The starting design is a 114-residue nanobody with no confidently predicted position on its target, a DUF5751 domain-containing protein from Acidianus. Every structure here is computed, as is every verdict on whether binding rises, falls or holds.

Target: MKLLFVIINNLSNKEHLLEIISKFNGYLFPEIVHIPISAFNWSKNCYSLDKITQLLSVRFNRYPVNYVIAISNLDICENVKNTINDKIVLINEKLEDLSNVYNTIKNLS

Starting nanobody: QVQLQESGGGLVQAGGSLRLSCAASGSSISGATVGWYRQAPGKQREFVAISLDGVTGYAGSVKGRFTISRDNAKNTVYLQMNSLEPEDTAVYYCNVSSDLDSYWGQGTQVTVSA

Predicted complex (target, then binder):
């Protein structure tokens, strides 16, 4: 299993992200990607889950990975902790904590 | 477009030190996520170090020996490698993640002799 980790915007828990990544060291695709908030320049209020997922799908769907693990602190319109759409796993840092994120990724098989 | 040029590789004896440099041009690396990766012959490329918004992380095999840093004024990323071991022999690649794209250097060879 190969995982691409994608960081969206400026996470509040950067040390927790690095801890999560270290626990999956044997599964890492050898690239960690950061997408700044400027890439999501279409909303004043909140960011639509569908639009975030579409951007990630276009950008990363051709990567030779089983999952794209996108961890985001964007204000997502839908009040969800995480979602899985095809190979795109979107994790809402504002609603999830480290132990749940680890278990979510561990259970992707 | 960001272009990356690694330098500072070479041959060194076990226990020695090297400092790798990665000069970026075309765009500023300020605010970008930067990292170092390596590939030994016959192996997949592997993670070495990352600098994310002032927070650094390392692969377990290099933690305590290697240090990633950057000089935003010089638009340059560094990897200080101390207490080198033969198992550190690899081509080292610099990576910059900026906007919707990821940029790679061509690599610099590090060879550690026993």
């Amino acid at each position: 299993m190969k995982l691409l980790f994608v960081i969206i915007n400026n996470l509040s828990n950067k040390e927790h992200l690095l801890e999560i990544i270290s626990k999956f060291n044997g599964y890492l695709f050898p690239e960690i990607v950061h997408i700044p908030i400027s890439a999501f320049n279409w909303s004043k209020n909140c960011y639509s889950l569908d639009k975030i997922t579409q951007l990630l799908s276009v950008r990363f769907n051709r990567y030779p990975v089983n999952y794209v693990i996108a961890i985001s602190n964007l204000d997502i319109c839908e009040n969800v902790k995480n979602t899985i759409n095809d190979k795109i796993v979107l994790i809402n840092e504002k609603l999830e904590d480290l132990s749940n994120v680890y278990n979510t990724i561990k259970n992707l098989s | 477009q960001v272009q990356l040029q690694e330098s500072g590789g070479g041959l060194v004896q076990a226990g020695g030190s090297l400092r790798l440099s990665c000069a970026a041009s075309g765009s500023s690396i300020s605010g970008a996520t930067v990292g170092w990766y390596r590939q030994a012959p016959g192996k997949q490329r592997e993670f070495v170090a990352i600098s994310l918004d002032g927070v650094t992380g390392y692969a377990g095999s290099v933690k305590g020996r290697f240090t990633i840093s950057r000089d935003n004024a010089k638009n340059t990323v560094y990897l200080q490698m101390n207490s080198l071991e033969p198992e550190d022999t690899a081509v080292y690649y610099c990576n910059v993640s900026s906007d919707l794209d990821s940029y790679w250097g061509q690599g610099t060879q590090v060879t550690v002799s026993a």

Numbering runs sequentially along each chain, not by an antibody scheme. Replacements are always in the nanobody.

## Round 1

Is the nanobody a worse binder after Gly31 to Leu in CDR1 and Leu52 to Met in CDR2? Neither old residue has contacts we can trust. Yes, it is predicted to bind worse. Its placement stays uncertain, so contacts cannot say why.

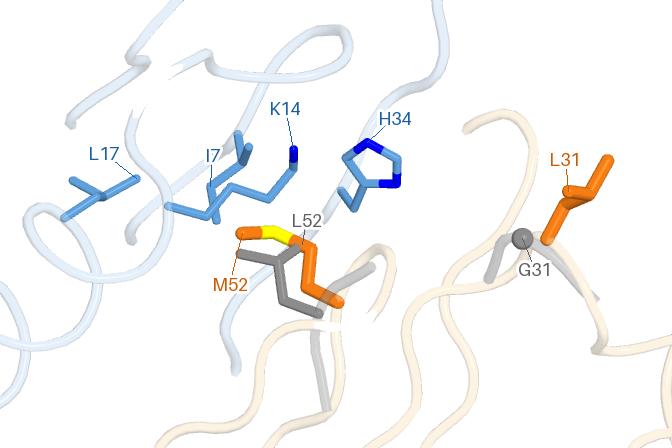
Gly31 to Leu and Leu52 to Met, with old side chains gray, new ones orange, and target Ile7, Lys14, Leu17 and His34 blue. Only one of the repeated predictions is pictured each time, with dashes for its possible hydrogen bonds; some don't hold up in repeat predictions, and the text doesn't count them.

## Round 2

Do Asn95 to Met and Ser102 to Lys, two CDR3 positions without known partners, sacrifice binding strength? Yes, predicted strength falls. There is still no reliable interface to interpret.

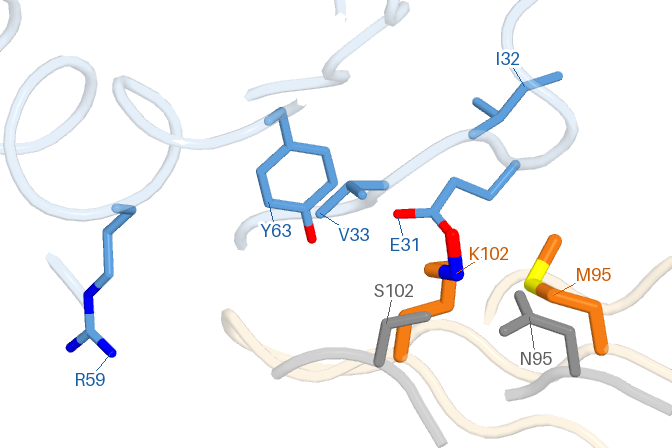
Asn95 to Met and Ser102 to Lys, with target Glu31, Ile32, Arg59 and Tyr63.

## Round 3

What does Ile50 to Tyr, at an unplaced CDR2 position, do to complex formation? The complex is predicted to be disfavoured. The larger, aromatic side chain brings no settled fit.

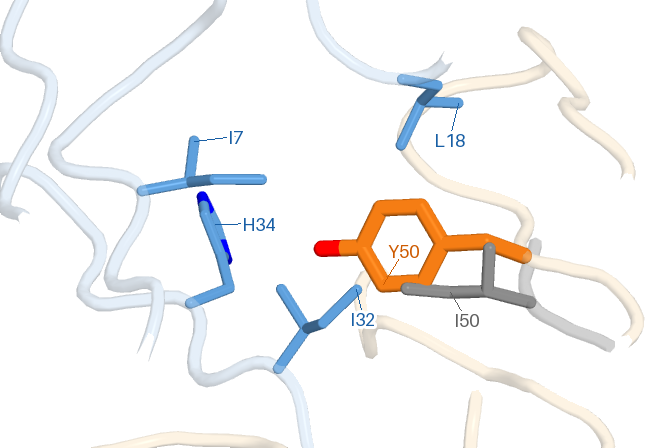
Ile50 to Tyr, with target Ile7, Leu18, Ile32 and His34.

## Round 4

Is Ile50 to Arg, together with Leu100 to Phe in CDR3, a neutral change? Again, the old contacts are unknown. No, it is predicted to be detrimental. The docking remains unresolved, and we keep the starting design.

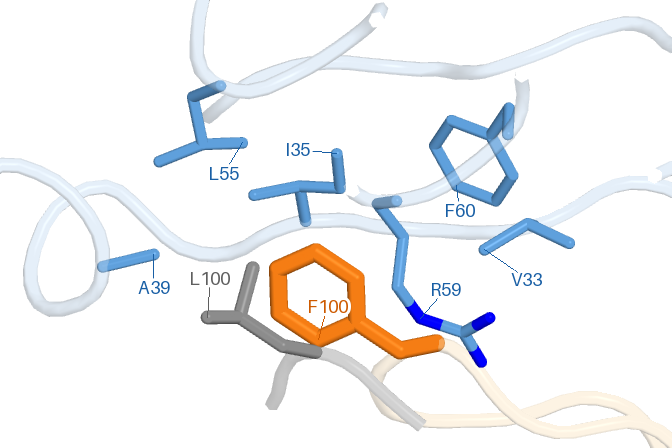
Leu100 to Phe, with target Ile35, Ala39, Leu55 and Arg59.

## Round 5

Suppose we can only afford variants that improve binding: does Asp53 to Gly qualify? This CDR2 aspartate has no dependable contacts. It qualifies: predicted binding rises sharply, making this the best design so far.

The nanobody now docks convincingly, yet Gly53 only grazes target Lys14. The benefit is probably indirect: glycine sheds a charge and allows backbone angles that may let CDR2 settle.

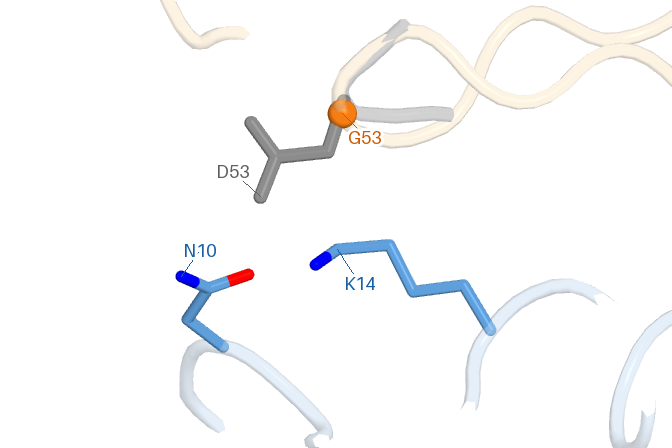
Asp53 to Gly, with target Asn10 and Lys14.

## Round 6

Is Leu52 to Val with Gly57 to Ala an upgrade? In CDR2, Leu52 rests against target Ile7, Lys14 and His34, while Gly57 brushes target Leu18. No, it is a large predicted downgrade.

The defined binding position vanishes. Valine may be too short, or the methyl at 57 may crowd the helix carrying target Leu18.

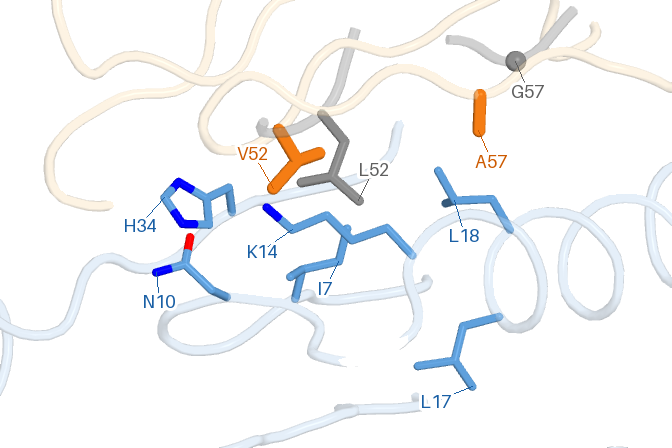
Leu52 to Val and Gly57 to Ala, with target Ile7, Lys14, Leu18 and His34.

## Round 7

Do Thr56 to His in CDR2 and Asp99 to Ala in CDR3 make a worse binder? Thr56 skims target Leu18, and Asp99 lightly touches target His34, Ile35, Pro36 and Ser38. No, predicted binding improves, and both carry forward.

His56 stays marginal. Ala99 takes over from the nanobody's Leu100 in packing against target Ala39. Target Arg59 loses its hydrogen bond to Leu100 but gains bonds to Ser102 and the backbones of Ser98, Ala99 and Asp101. Removing a charge beside nonpolar residues may let CDR3 reseat, though neither replacement is tested alone.

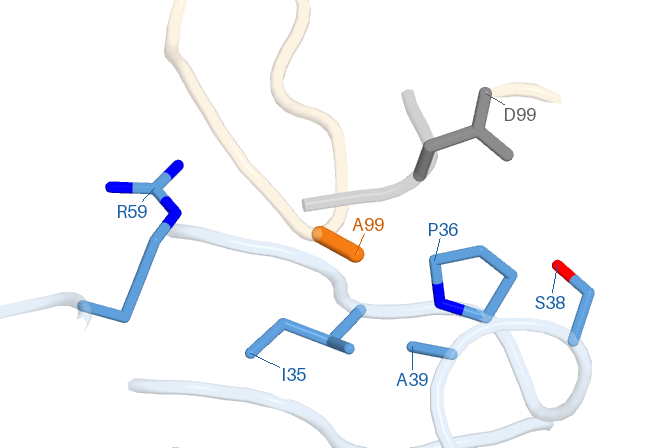
Asp99 to Ala, with target Ile35, Pro36, Ser38, Ala39 and Arg59.

## Round 8

Do Leu52 to Tyr and Val55 to Ala, both in CDR2, cost binding strength? Leu52 now lies against target Ile7, Lys14 and Leu18, and Val55 against target Lys14 and Glu15. Yes, predicted strength drops steeply.

Tyr52 packs against target Ile7, Leu11, Lys14 and His34 and hydrogen-bonds to the backbone of Asn9 and Leu11. Ala55 keeps valine's partners. Elsewhere, hydrogen bonds from the nanobody's Arg45 and Ser102 to target Pro30 and Tyr63 disappear. The local contacts do not explain so large a loss.

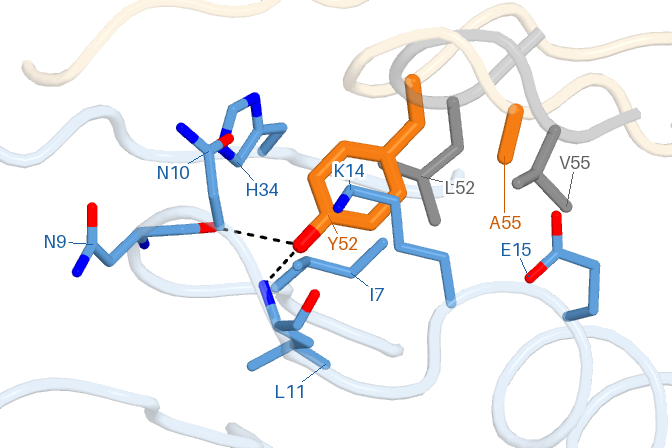
Leu52 to Tyr and Val55 to Ala, with target Ile7, Asn9, Leu11, Lys14 and Glu15.

## Round 9

How does complex formation respond to Leu52 to Tyr with Leu100 to Ile? Leu52 has the same three partners, and Leu100 just reaches target Arg59. The complex is predicted to be favoured, and both replacements join the best design so far.

Tyr52 contacts target Ile7, Lys14, Leu17 and His34 and hydrogen-bonds to the Leu11 backbone. Ile100 remains peripheral, while the nanobody's Ser97 gains target Glu31 and Ala99 shifts from target Ala39 to Ile35. Tyrosine plausibly suits this site, with a ring for packing and a hydroxyl for exposed backbone, but the credit belongs to the pair.

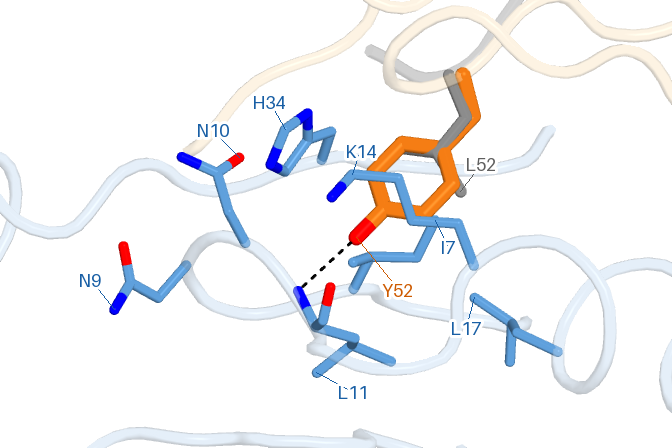
Leu52 to Tyr, with target Ile7, Leu11, Lys14, Leu17 and His34.

## Round 10

Are Ala99 to Ile and Asp101 to Tyr neutral for binding? Ala99 sits against target Ile35, and both CDR3 residues bond through their backbones to target Arg59. No, they are predicted to be highly detrimental.

Ile99 keeps its bond and meets target Leu55, but Tyr101 loses its bond. The nanobody's Thr33 and Tyr52 also lose hydrogen bonds, while its framework picks up target Asn25. Added bulk may shift the whole nanobody, and losing a negative charge near the arginine may contribute.

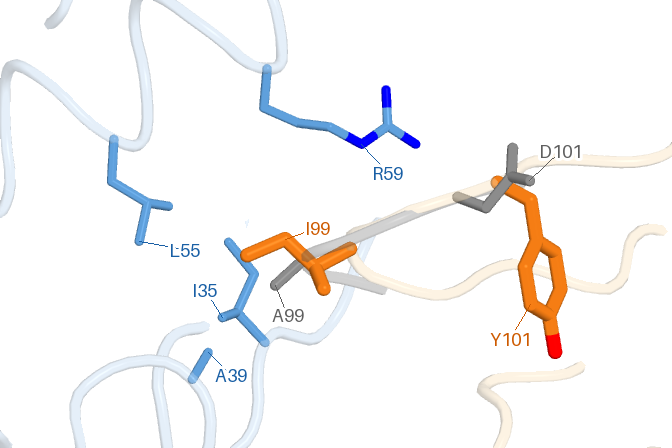
Ala99 to Ile and Asp101 to Tyr, with target Ile35, Ala39, Leu55 and Arg59.

## Round 11

On a budget reserved for improvements, does Val55 to Ala alone make the cut? Val55 covers target Lys14, Glu15 and Leu18. It does not: predicted binding goes down.

Ala55 reaches only Lys14, and a new contact between Tyr52 and target Leu11 fails to compensate. Valine's branches seem useful for covering this helix, which may partly explain round 8.

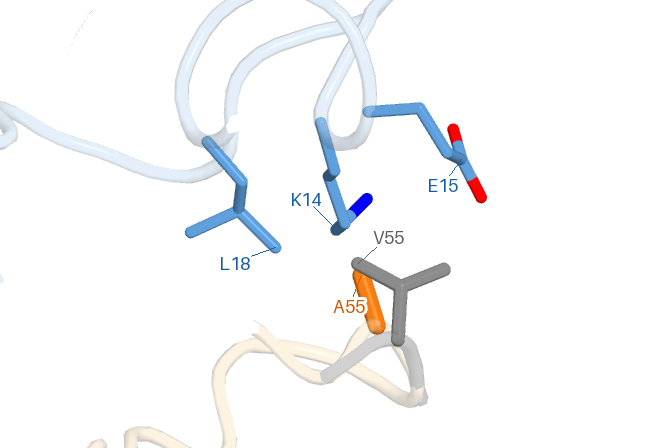
Val55 to Ala, with target Lys14, Glu15 and Leu18.

## Round 12

Would Gly57 to Ala with Asn95 to Leu be an upgrade? Gly57 grazes target Leu18, and Asn95 grazes target Glu31 and Ile32. No, the prediction is a severe downgrade.

No trustworthy docking remains. Ala57 also featured in round 6, suggesting that glycine's size or flexibility matters, though leucine could be responsible here.

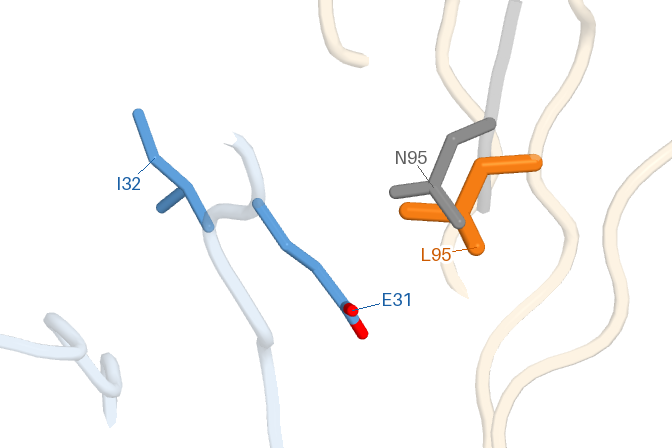
Asn95 to Leu, with target Glu31 and Ile32.

## Round 13

Is the nanobody a poorer binder after Thr33 to Arg and Gly53 to Asp? Thr33, in CDR1, packs against and hydrogen-bonds to target His34, while Gly53 brushes target Lys14. Yes, it is predicted to bind far worse.

Placement becomes uncertain again. Undoing round 5 may be enough, and a long arginine may also fit badly where threonine sat.

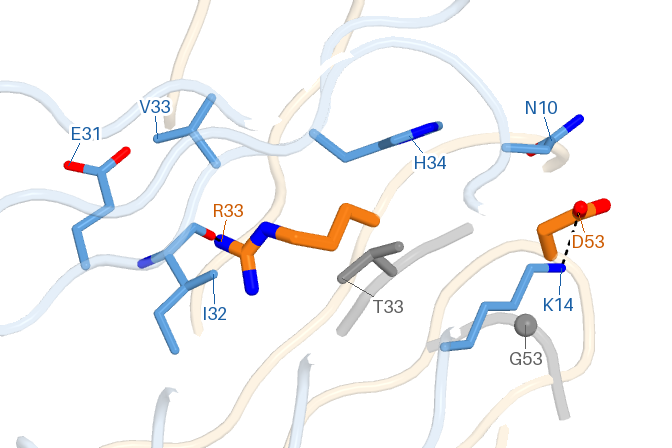
Thr33 to Arg and Gly53 to Asp, with target Asn10, Lys14, Glu31 and His34.

## Round 14

Does Ile100 to Phe give up binding strength? The isoleucine makes only glancing contact with target Arg59. Yes, predicted strength declines.

Phe100 is equally marginal, so contacts offer no explanation. Perhaps the ring affects the shape of CDR3.

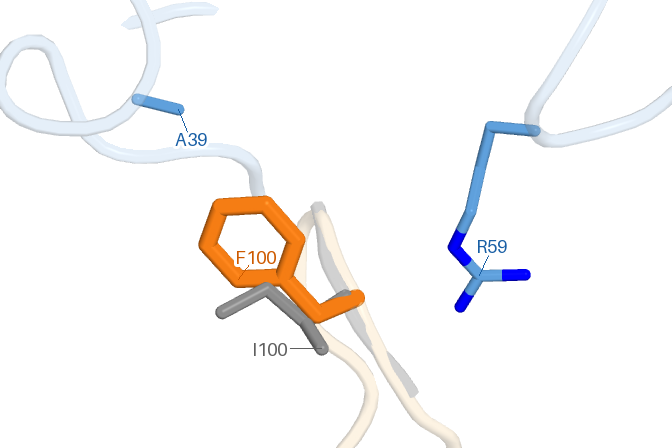
Ile100 to Phe, with target Ala39 and Arg59.

## Round 15

What happens to complex formation with Ser97 to Asn and Ile100 to Glu? Ser97 hydrogen-bonds to target Glu31, packs against Glu31 and Val33, and pairs backbone to backbone with His34. Ile100 skims target Arg59. The complex is predicted to be strongly disfavoured.

Asn97 keeps Val33 and bonds to the His34 backbone, but Glu31 and the backbone pairing are lost. Glu100 forms no salt bridge, and the nanobody's Ser102 loses its bond to target Arg59. The larger asparagine may push CDR3 off the target strand, though glutamate could share the blame.

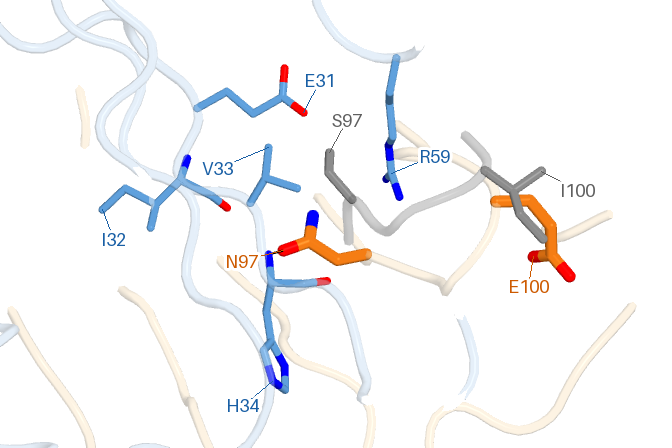
Ser97 to Asn and Ile100 to Glu, with target Glu31, Val33, His34 and Arg59.

## Round 16

Is Gly57 to Lys with Asn95 to Gln a neutral change? The old residues lightly touch target Leu18, and target Glu31 and Ile32, respectively. No, it is predicted to be very damaging.

The nanobody again has no reliable placement. Light contact may conceal a lack of room, although neither position is ever changed alone.

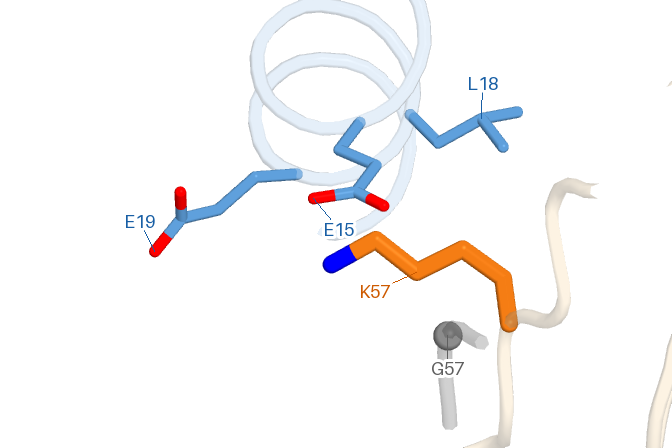
Gly57 to Lys, with target Glu15, Leu18 and Glu19.

## What the target wants

The best design overall comes from round 9. It carries Tyr52, Gly53, His56, Ala99 and Ile100, has a confidently modelled interface, and is predicted to bind far better than the start.

Final nanobody: QVQLQESGGGLVQAGGSLRLSCAASGSSISGATVGWYRQAPGKQREFVAISYGGVHGYAGSVKGRFTISRDNAKNTVYLQMNSLEPEDTAVYYCNVSSAIDSYWGQGTQVTVSA

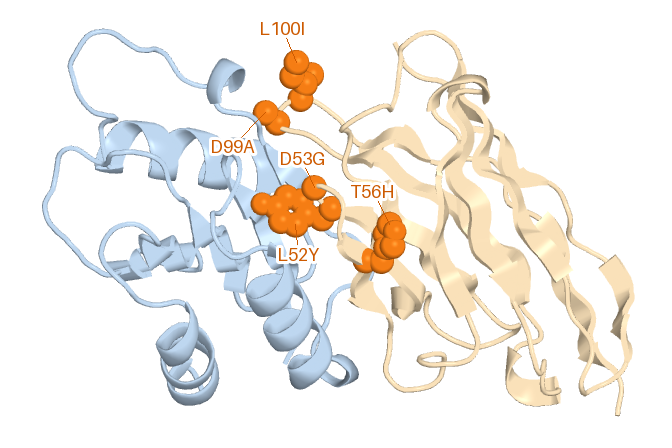
The final complex, with the target pale blue, the nanobody pale orange, and side chains that differ from the start as orange spheres.

In CDR2, the predictions favor glycine at 53, the one replacement that improves the design by itself. They also favor Tyr52 spanning target Ile7, Lys14, Leu17 and His34, provided the branched Val55 covers the neighbouring helix.

Along target residues 31 to 35, they favor small side chains: Thr33 and Ser97 for hydrogen bonds, and Ala99 for close packing. The backbones of Ser98, Ala99 and Asp101, together with Ser102, hold target Arg59. Framework residues Tyr37, Arg45, Phe47 and Trp104, with Ile50 of CDR2, cover the target loop from Leu28 to Ile32.

The predictions argue against aspartate at 53, alanine at 55 and phenylalanine at 100. More tentatively, since the evidence comes from paired replacements, they discourage shortening 52, enlarging 33, 57, 97, 99 or 101, and replacing Asn95.